# Minibinder design against a Pseudomonas HigA antitoxin

The target is a HigA family addiction module antitoxin from Pseudomonas.

Target sequence: MKHSHPGPLLTRRYLEPLGLKAQDLAVAMGISKSQLSRVLNGKCAITADVALRLEFVLGASAEMWMNVQREHDLAVSREGFDASKLTCLTHLWNDKGLEGEGSK

Starting binder, the first baseline: SREEARKRRLRILAEDAFRAYEKGEIESADIFFIKDLLKSGGLSREIYERVKVLLPGAKELVARQAQ

Predicted structure:
Amino acid sequence: MKHSHPGPLLTRRYLEPLGLKAQDLAVAMGISKSQLSRVLNGKCAITADVALRLEFVLGASAEMWMNVQREHDLAVSREGFDASKLTCLTHLWNDKGLEGEGSK
Amino acid sequence: SREEARKRRLRILAEDAFRAYEKGEIESADIFFIKDLLKSGGLSREIYERVKVLLPGAKELVARQAQ
Repeated sequence: MKHSHPGPLLTRRYLEPLGLKAQDLAVAMGISKSQLSRVLNGKCAITADVALRLEFVLGASAEMWMNVQREHDLAVSREGFDASKLTCLTHLWNDKGLEGEGSK
Repeated sequence: SREEARKRRLRILAEDAFRAYEKGEIESADIFFIKDLLKSGGLSREIYERVKVLLPGAKELVARQAQ
């Protein structure tokens, strides 16, 4: 499943259908157009502060924005992830029945 | 009005979900958006059932994220 940056969601579900210009959204959110443009273009993350501003202004919950950002960040990081110099420590609890976390 | 905004959101949601289904491009952002709109009361039961059928991966993603 694809895990895009939240910027396209904001453009596709809010700016385009509402005829809302990025400048007008930035003013409503109390942030610079430059900061909003970076978010819209996927150049920077939606932070918790920006997510709360979007929740107030547009009604979509901050939790929704942070979930979209989280899945995107993990997908990007997994693509380049290299574990060759890491040590797995799950043996410290697998033989002791501490695997409840993994059963979800 | 708030009701008109909700109706516009519902139409946009249904159109985007149908488009994503046709293209095979359903992504996690769409699932989180749909779930959030449902929580806010932005979807009627009828629209929700149509959208739920179109997003078979949504149940798995939501179950994995719900704790």

All structures and binding effects described here are predicted by computation, and none is measured in a laboratory.

## Helix 2 of the binder

R8M + F32M leaves predicted binding essentially unchanged, and the baseline stays. Binder R8, in helix 1, has no lasting contact, while F32, in helix 2, lies against target N67, V68 and E71. Methionine is also hydrophobic and might substitute for the ring, but the variant's pose is too uncertain to tell.

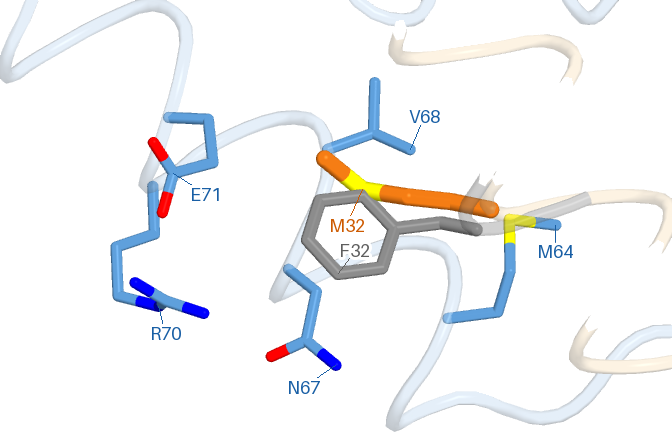
F32M near target N67, V68 and E71, with the old side chain gray, the new one orange and target residues blue. Here and below, any dashes link polar atoms that lie close in one sampled model; some don't hold up in repeat predictions, and the text doesn't count them.

D36L + Q67Y ranks worse. Binder D36 hydrogen-bonds to target S61, including its backbone, and touches M64; Q67, at the binder's tail, has no regular partner. Leucine cannot form those hydrogen bonds, a plausible cost, although the variant has no reliable pose to confirm it.

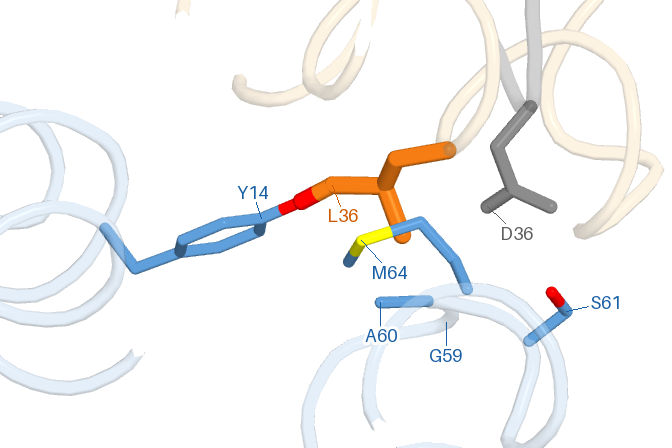
D36L beside target S61 and M64.

With A29E + Q65M, computed binding goes down. Binder A29 nestles against target L9 and V68, and Q65, in helix 3, only grazes target R70 and E71. Glutamate may be too long for the space at position 29, but the new pose is unresolved and either change could be responsible.

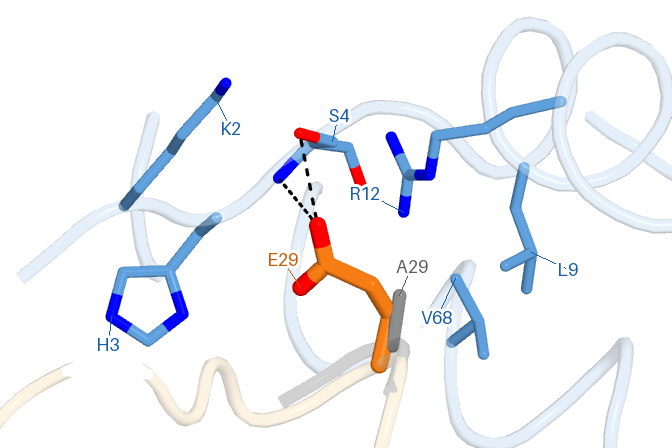
A29E among target S4, L9, R12 and V68.

## The loop before helix 2 and its flanking helices

E25D + A29D is predicted to stabilize the complex greatly and becomes the baseline. In the binder's loop, E25 has no steady partner, whereas D25 makes a backbone hydrogen bond with target R13. Binder D29 keeps the contact with target L9, trades V68 for S4 and forms a salt bridge with R12. Binder E27 shifts from target K2 and S4 toward R12, and binder L13 meets target L18. Short acidic side chains appear to suit this arginine-rich patch, though the gain belongs to the pair.

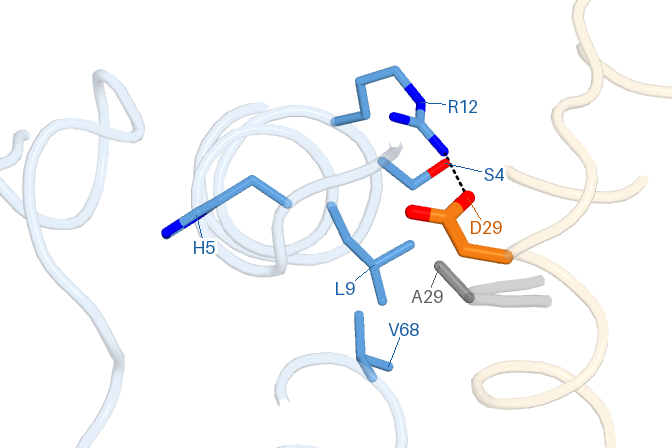
A29D with target S4, L9 and R12.

D29A + D36E comes out far behind in the prediction. Alanine cannot keep binder D29's salt bridge with target R12. Glutamate preserves the charge at binder position 36, but its extra carbon may misalign the hydrogen bonds to target S61. Without a dependable pose, both explanations remain tentative.

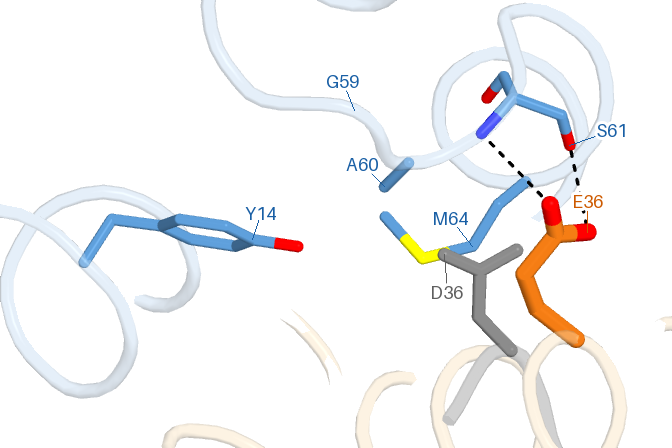
D36E near target S61 and M64.

Predicted binding is reduced by R9H + A20M, both in helix 1. Binder R9 touches target L18 and hydrogen-bonds to the backbone of L58; the shorter histidine keeps only the L18 contact. Binder M20 rests against target R13, which alanine hardly reaches. Binder D16 gains a salt bridge with target R13, while binder R64 loses one with target E71. The new contacts may fail to repay the lost polar links.

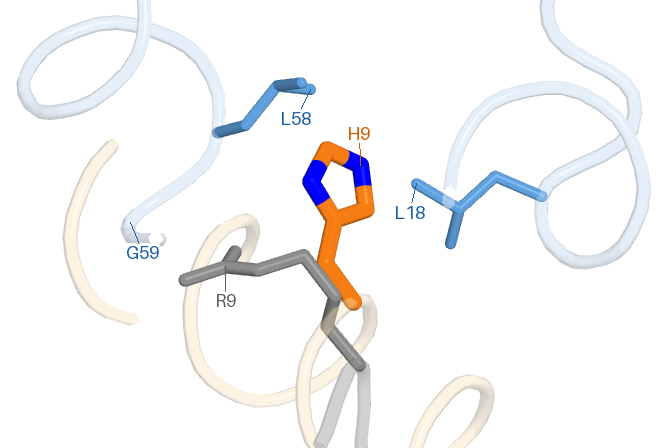
R9H next to target L18 and L58.

D29H + F33W is predicted to destabilize the complex severely. It gives up the charge with which binder D29 pairs with target R12, and enlarges binder F33, which sits against target R13 and Y14. Two bulkier side chains on helix 2 could crowd the interface, but no trustworthy pose emerges to show this.

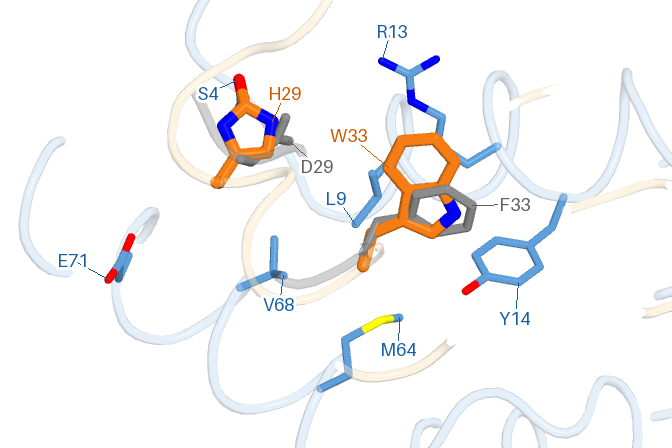
D29H + F33W among target L9, R13, Y14 and V68.

Computed binding goes up with E27Y + D29A, which becomes the baseline. Binder E27 touches only target R12, whereas Y27 spreads across K2, P8, L9 and R12. Binder A29 returns to target L9 and V68. Target R12 loses its salt bridges with binder positions 29 and 30, and binder D25 gains one with target K2. The broad tyrosine ring probably compensates for the lost charge pairs, and an acid at position 29 proves dispensable in this setting.

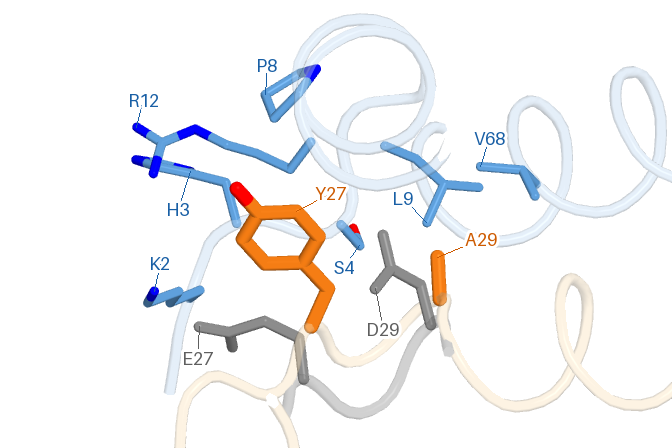
E27Y + D29A with target K2, P8, L9, R12 and V68.

R45E + G57A ranks better and is carried forward as the baseline. Both positions are in binder helix 3, and neither has a sustained target contact before or after. Elsewhere, binder I12 gains target L18, binder D16 forms a salt bridge with target R13, and binder Y27 exchanges target K2 and P8 for H3. Binder D25 also releases target K2. Alanine favors a helix more than glycine does and might steady the fold, but direct contacts do not explain the result.

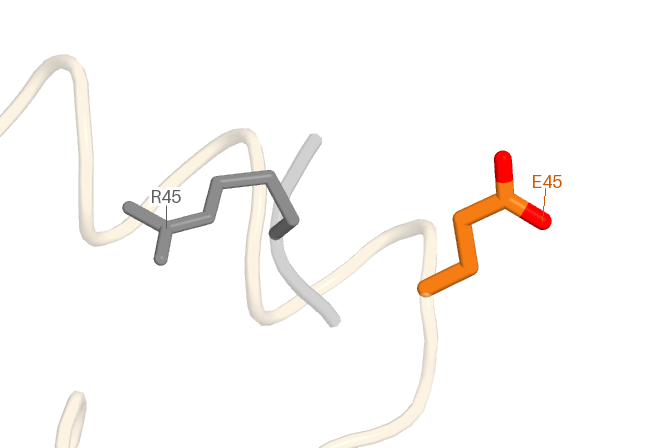
R45E, with the earlier binder laid onto the variant's pose and no target residue near enough to draw.

## Around the target's R12, R13 and P17

I12F + D30K ranks much worse. In the baseline, binder I12 fits against target P17 and L18, and binder D30 forms salt bridges with both target R12 and R13. Lysine would bring a positive charge to those arginines, so repulsion is a likely cause. The larger ring at position 12 may contribute too, and the variant's placement is uncertain.

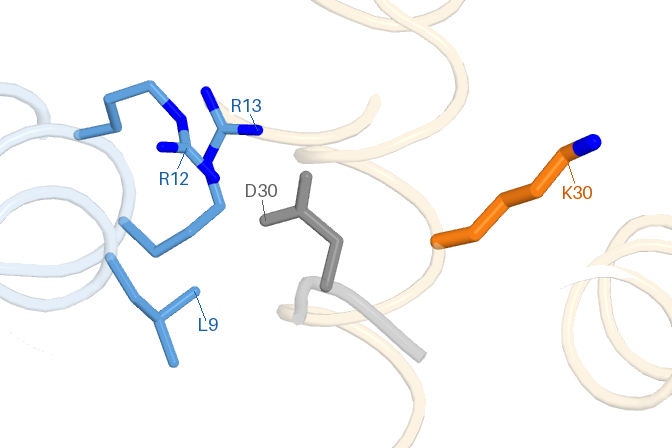
D30K near target L9, R12 and R13, with the variant laid onto the earlier design's pose.

S28L + F33S lowers computed binding. At the start of helix 2, binder L28 makes fuller contact with target E71 than serine does. Binder S33 still touches target Y14 and adds a hydrogen bond to it, but loses phenylalanine's contact with R13. Target R12 also switches its salt bridge from binder D30 to D25. A small polar side chain seems a poor exchange for the ring's broad surface.

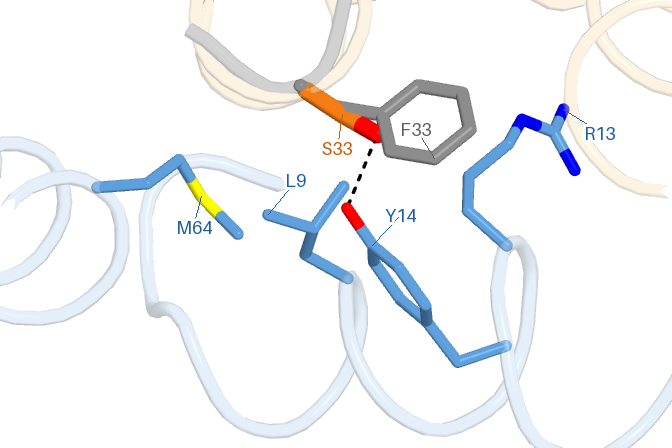
F33S beside target L9, R13 and Y14.

For D16F + D25Q, predicted binding is sharply reduced. Both binder aspartates form salt bridges with target R13 in the baseline, and neither replacement can. Binder F16 retains the contact with target P17, and Q25 retains the backbone hydrogen bond with target R13, while binder D30 no longer lies as snugly against that arginine. Since the loop's hydrogen bond survives, the missing charges are the likelier explanation.

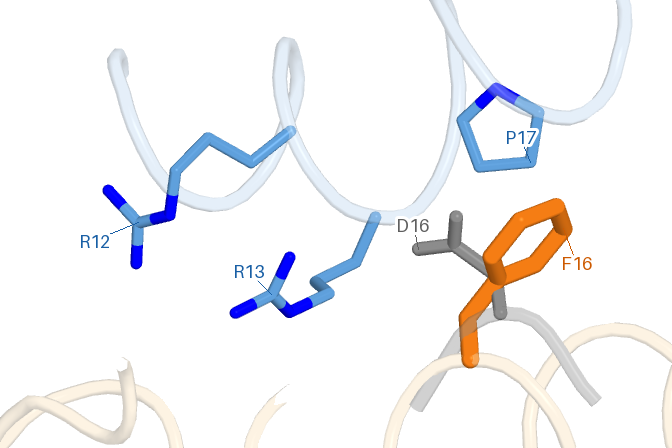
D16F with target R12, R13 and P17.

The prediction puts D16I + F32Y far behind. Binder I16 touches target R13 and P17 but forms no salt bridge, and helix 1 loosens: binder I12 loses target P17 and L18, and binder R9 also loses target L18. Binder Y32 adds a hydrogen bond to target E71 but gives up M64, which binder F33 picks up. Binder D25 gains a salt bridge with target R12. These gains apparently do not offset the weakened contacts along helix 1.

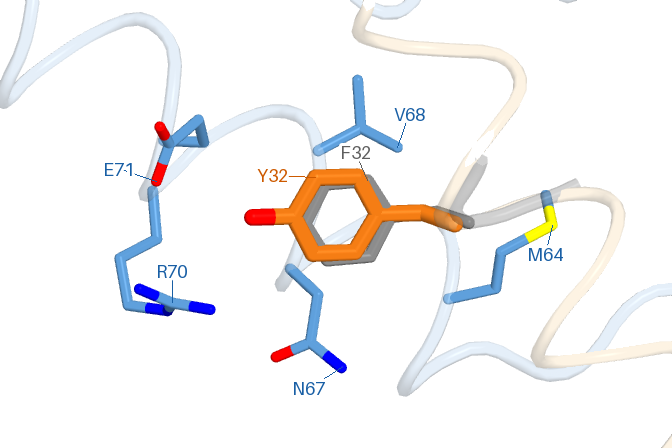
F32Y among target M64, N67, V68 and E71.

## The loop and the aromatic contacts

Computed binding falls steeply with I26E + Y27L. Binder I26 only brushes target R13, while Y27 lies against target H3 and R12. Glutamate might be expected to suit the nearby arginines, but leucine lacks the flat ring that can stack on them. The pose is too doubtful to separate the two effects.

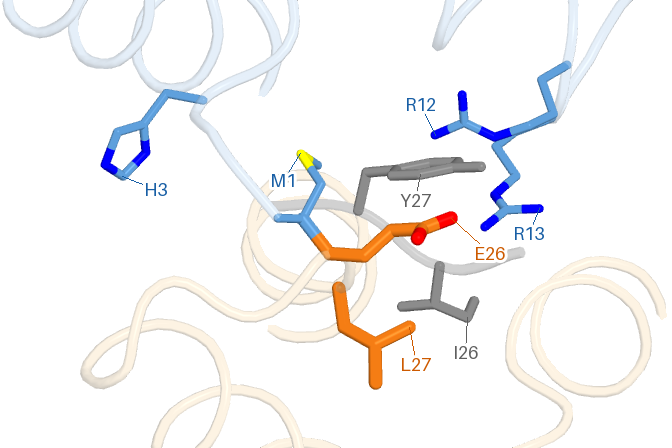
I26E + Y27L near target H3, R12 and R13.

A20Y + Y27R is predicted to destabilize the complex. Binder Y20 gains contact with target R13, but binder R27 replaces the ring's contacts with a positive charge close to target R12. Binder D25 also loses its salt bridge with target R13. Repulsion and that lost bridge may outweigh new hydrogen bonds from binder S28 and A29 to target S4.

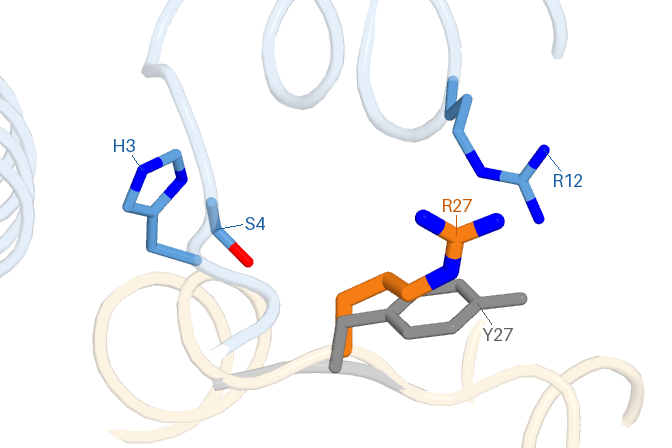
Y27R with target H3, S4 and R12.

F32L + F33A comes out behind in the prediction. Binder L32 keeps target N67, V68 and E71 but no longer reaches M64. Binder A33 touches target L9 and loses both R13 and Y14. Shrinking the two rings probably leaves less hydrophobic surface buried under helix 2.

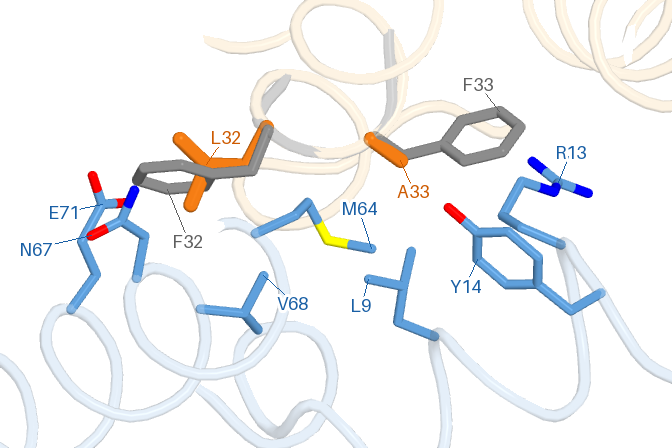
F32L + F33A among target L9, R13, Y14, M64 and V68.

D16M + Y27L ranks far worse. Binder M16 contacts target R13 and P17 without aspartate's salt bridge. Binder L27 loses target H3 and scarcely reaches R12, which also loses its salt bridge with binder D30. A new contact between binder L13 and target P17 appears to make up little of the difference.

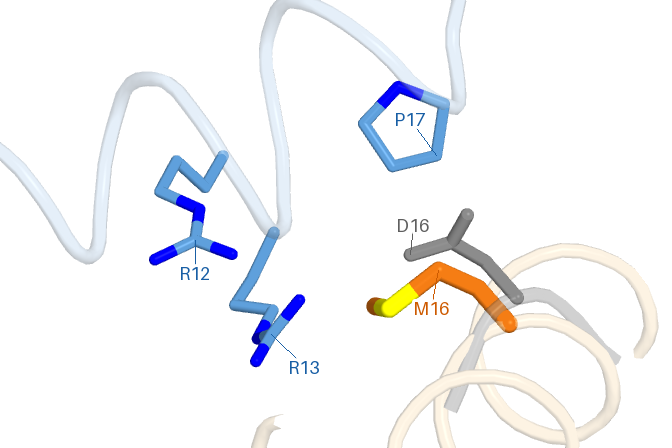
D16M next to target R12, R13 and P17.

## The interface as a whole

The best design carries E25D + E27Y + R45E + G57A, with position 29 back at its original alanine. Its predicted binding is far better than that of the starting binder, and its interface is modelled with confidence.

Final binder: SREEARKRRLRILAEDAFRAYEKGDIYSADIFFIKDLLKSGGLSEEIYERVKVLLPAAKELVARQAQ

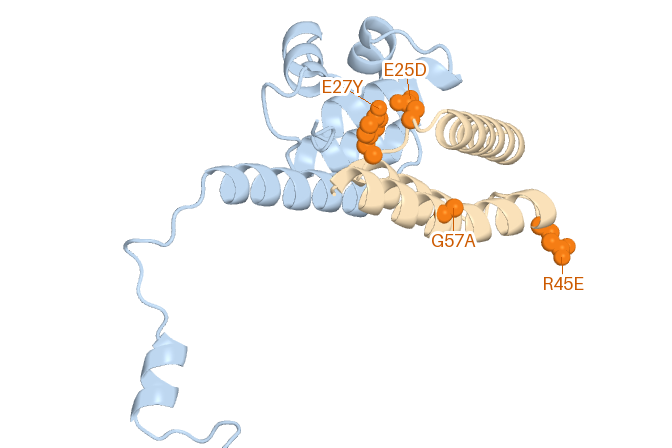
The final complex, with the target pale blue, the binder pale orange and side chains that differ from the start as orange spheres.

The predictions favor a binder that surrounds target R12 and R13 with negative charge. Binder D16, D25 and D30 all pair with target R13, and D30 also pairs with R12. Beside them, an aromatic ring at binder position 27 suits target H3 and R12. Position 29 appears to need a short side chain, alanine or aspartate, against target L9.

Hydrophobic contacts flank this charged center. Binder I12 and L13 together cover target Y14, P17 and L18, F33 lies against target R13 and Y14, and F32 spans target M64, N67, V68 and E71. Hydrogen bonds hold the edges, from the long binder R9 to the backbone of target L58 and from the short binder D36 to target S61.

Because every change comes paired with another, preferences at single positions remain inferences. The predictions argue against positive charge at binder positions 27 and 30, hydrophobic replacements for D16, larger side chains at 29, replacing D36, and shrinking the rings at 27 and 33.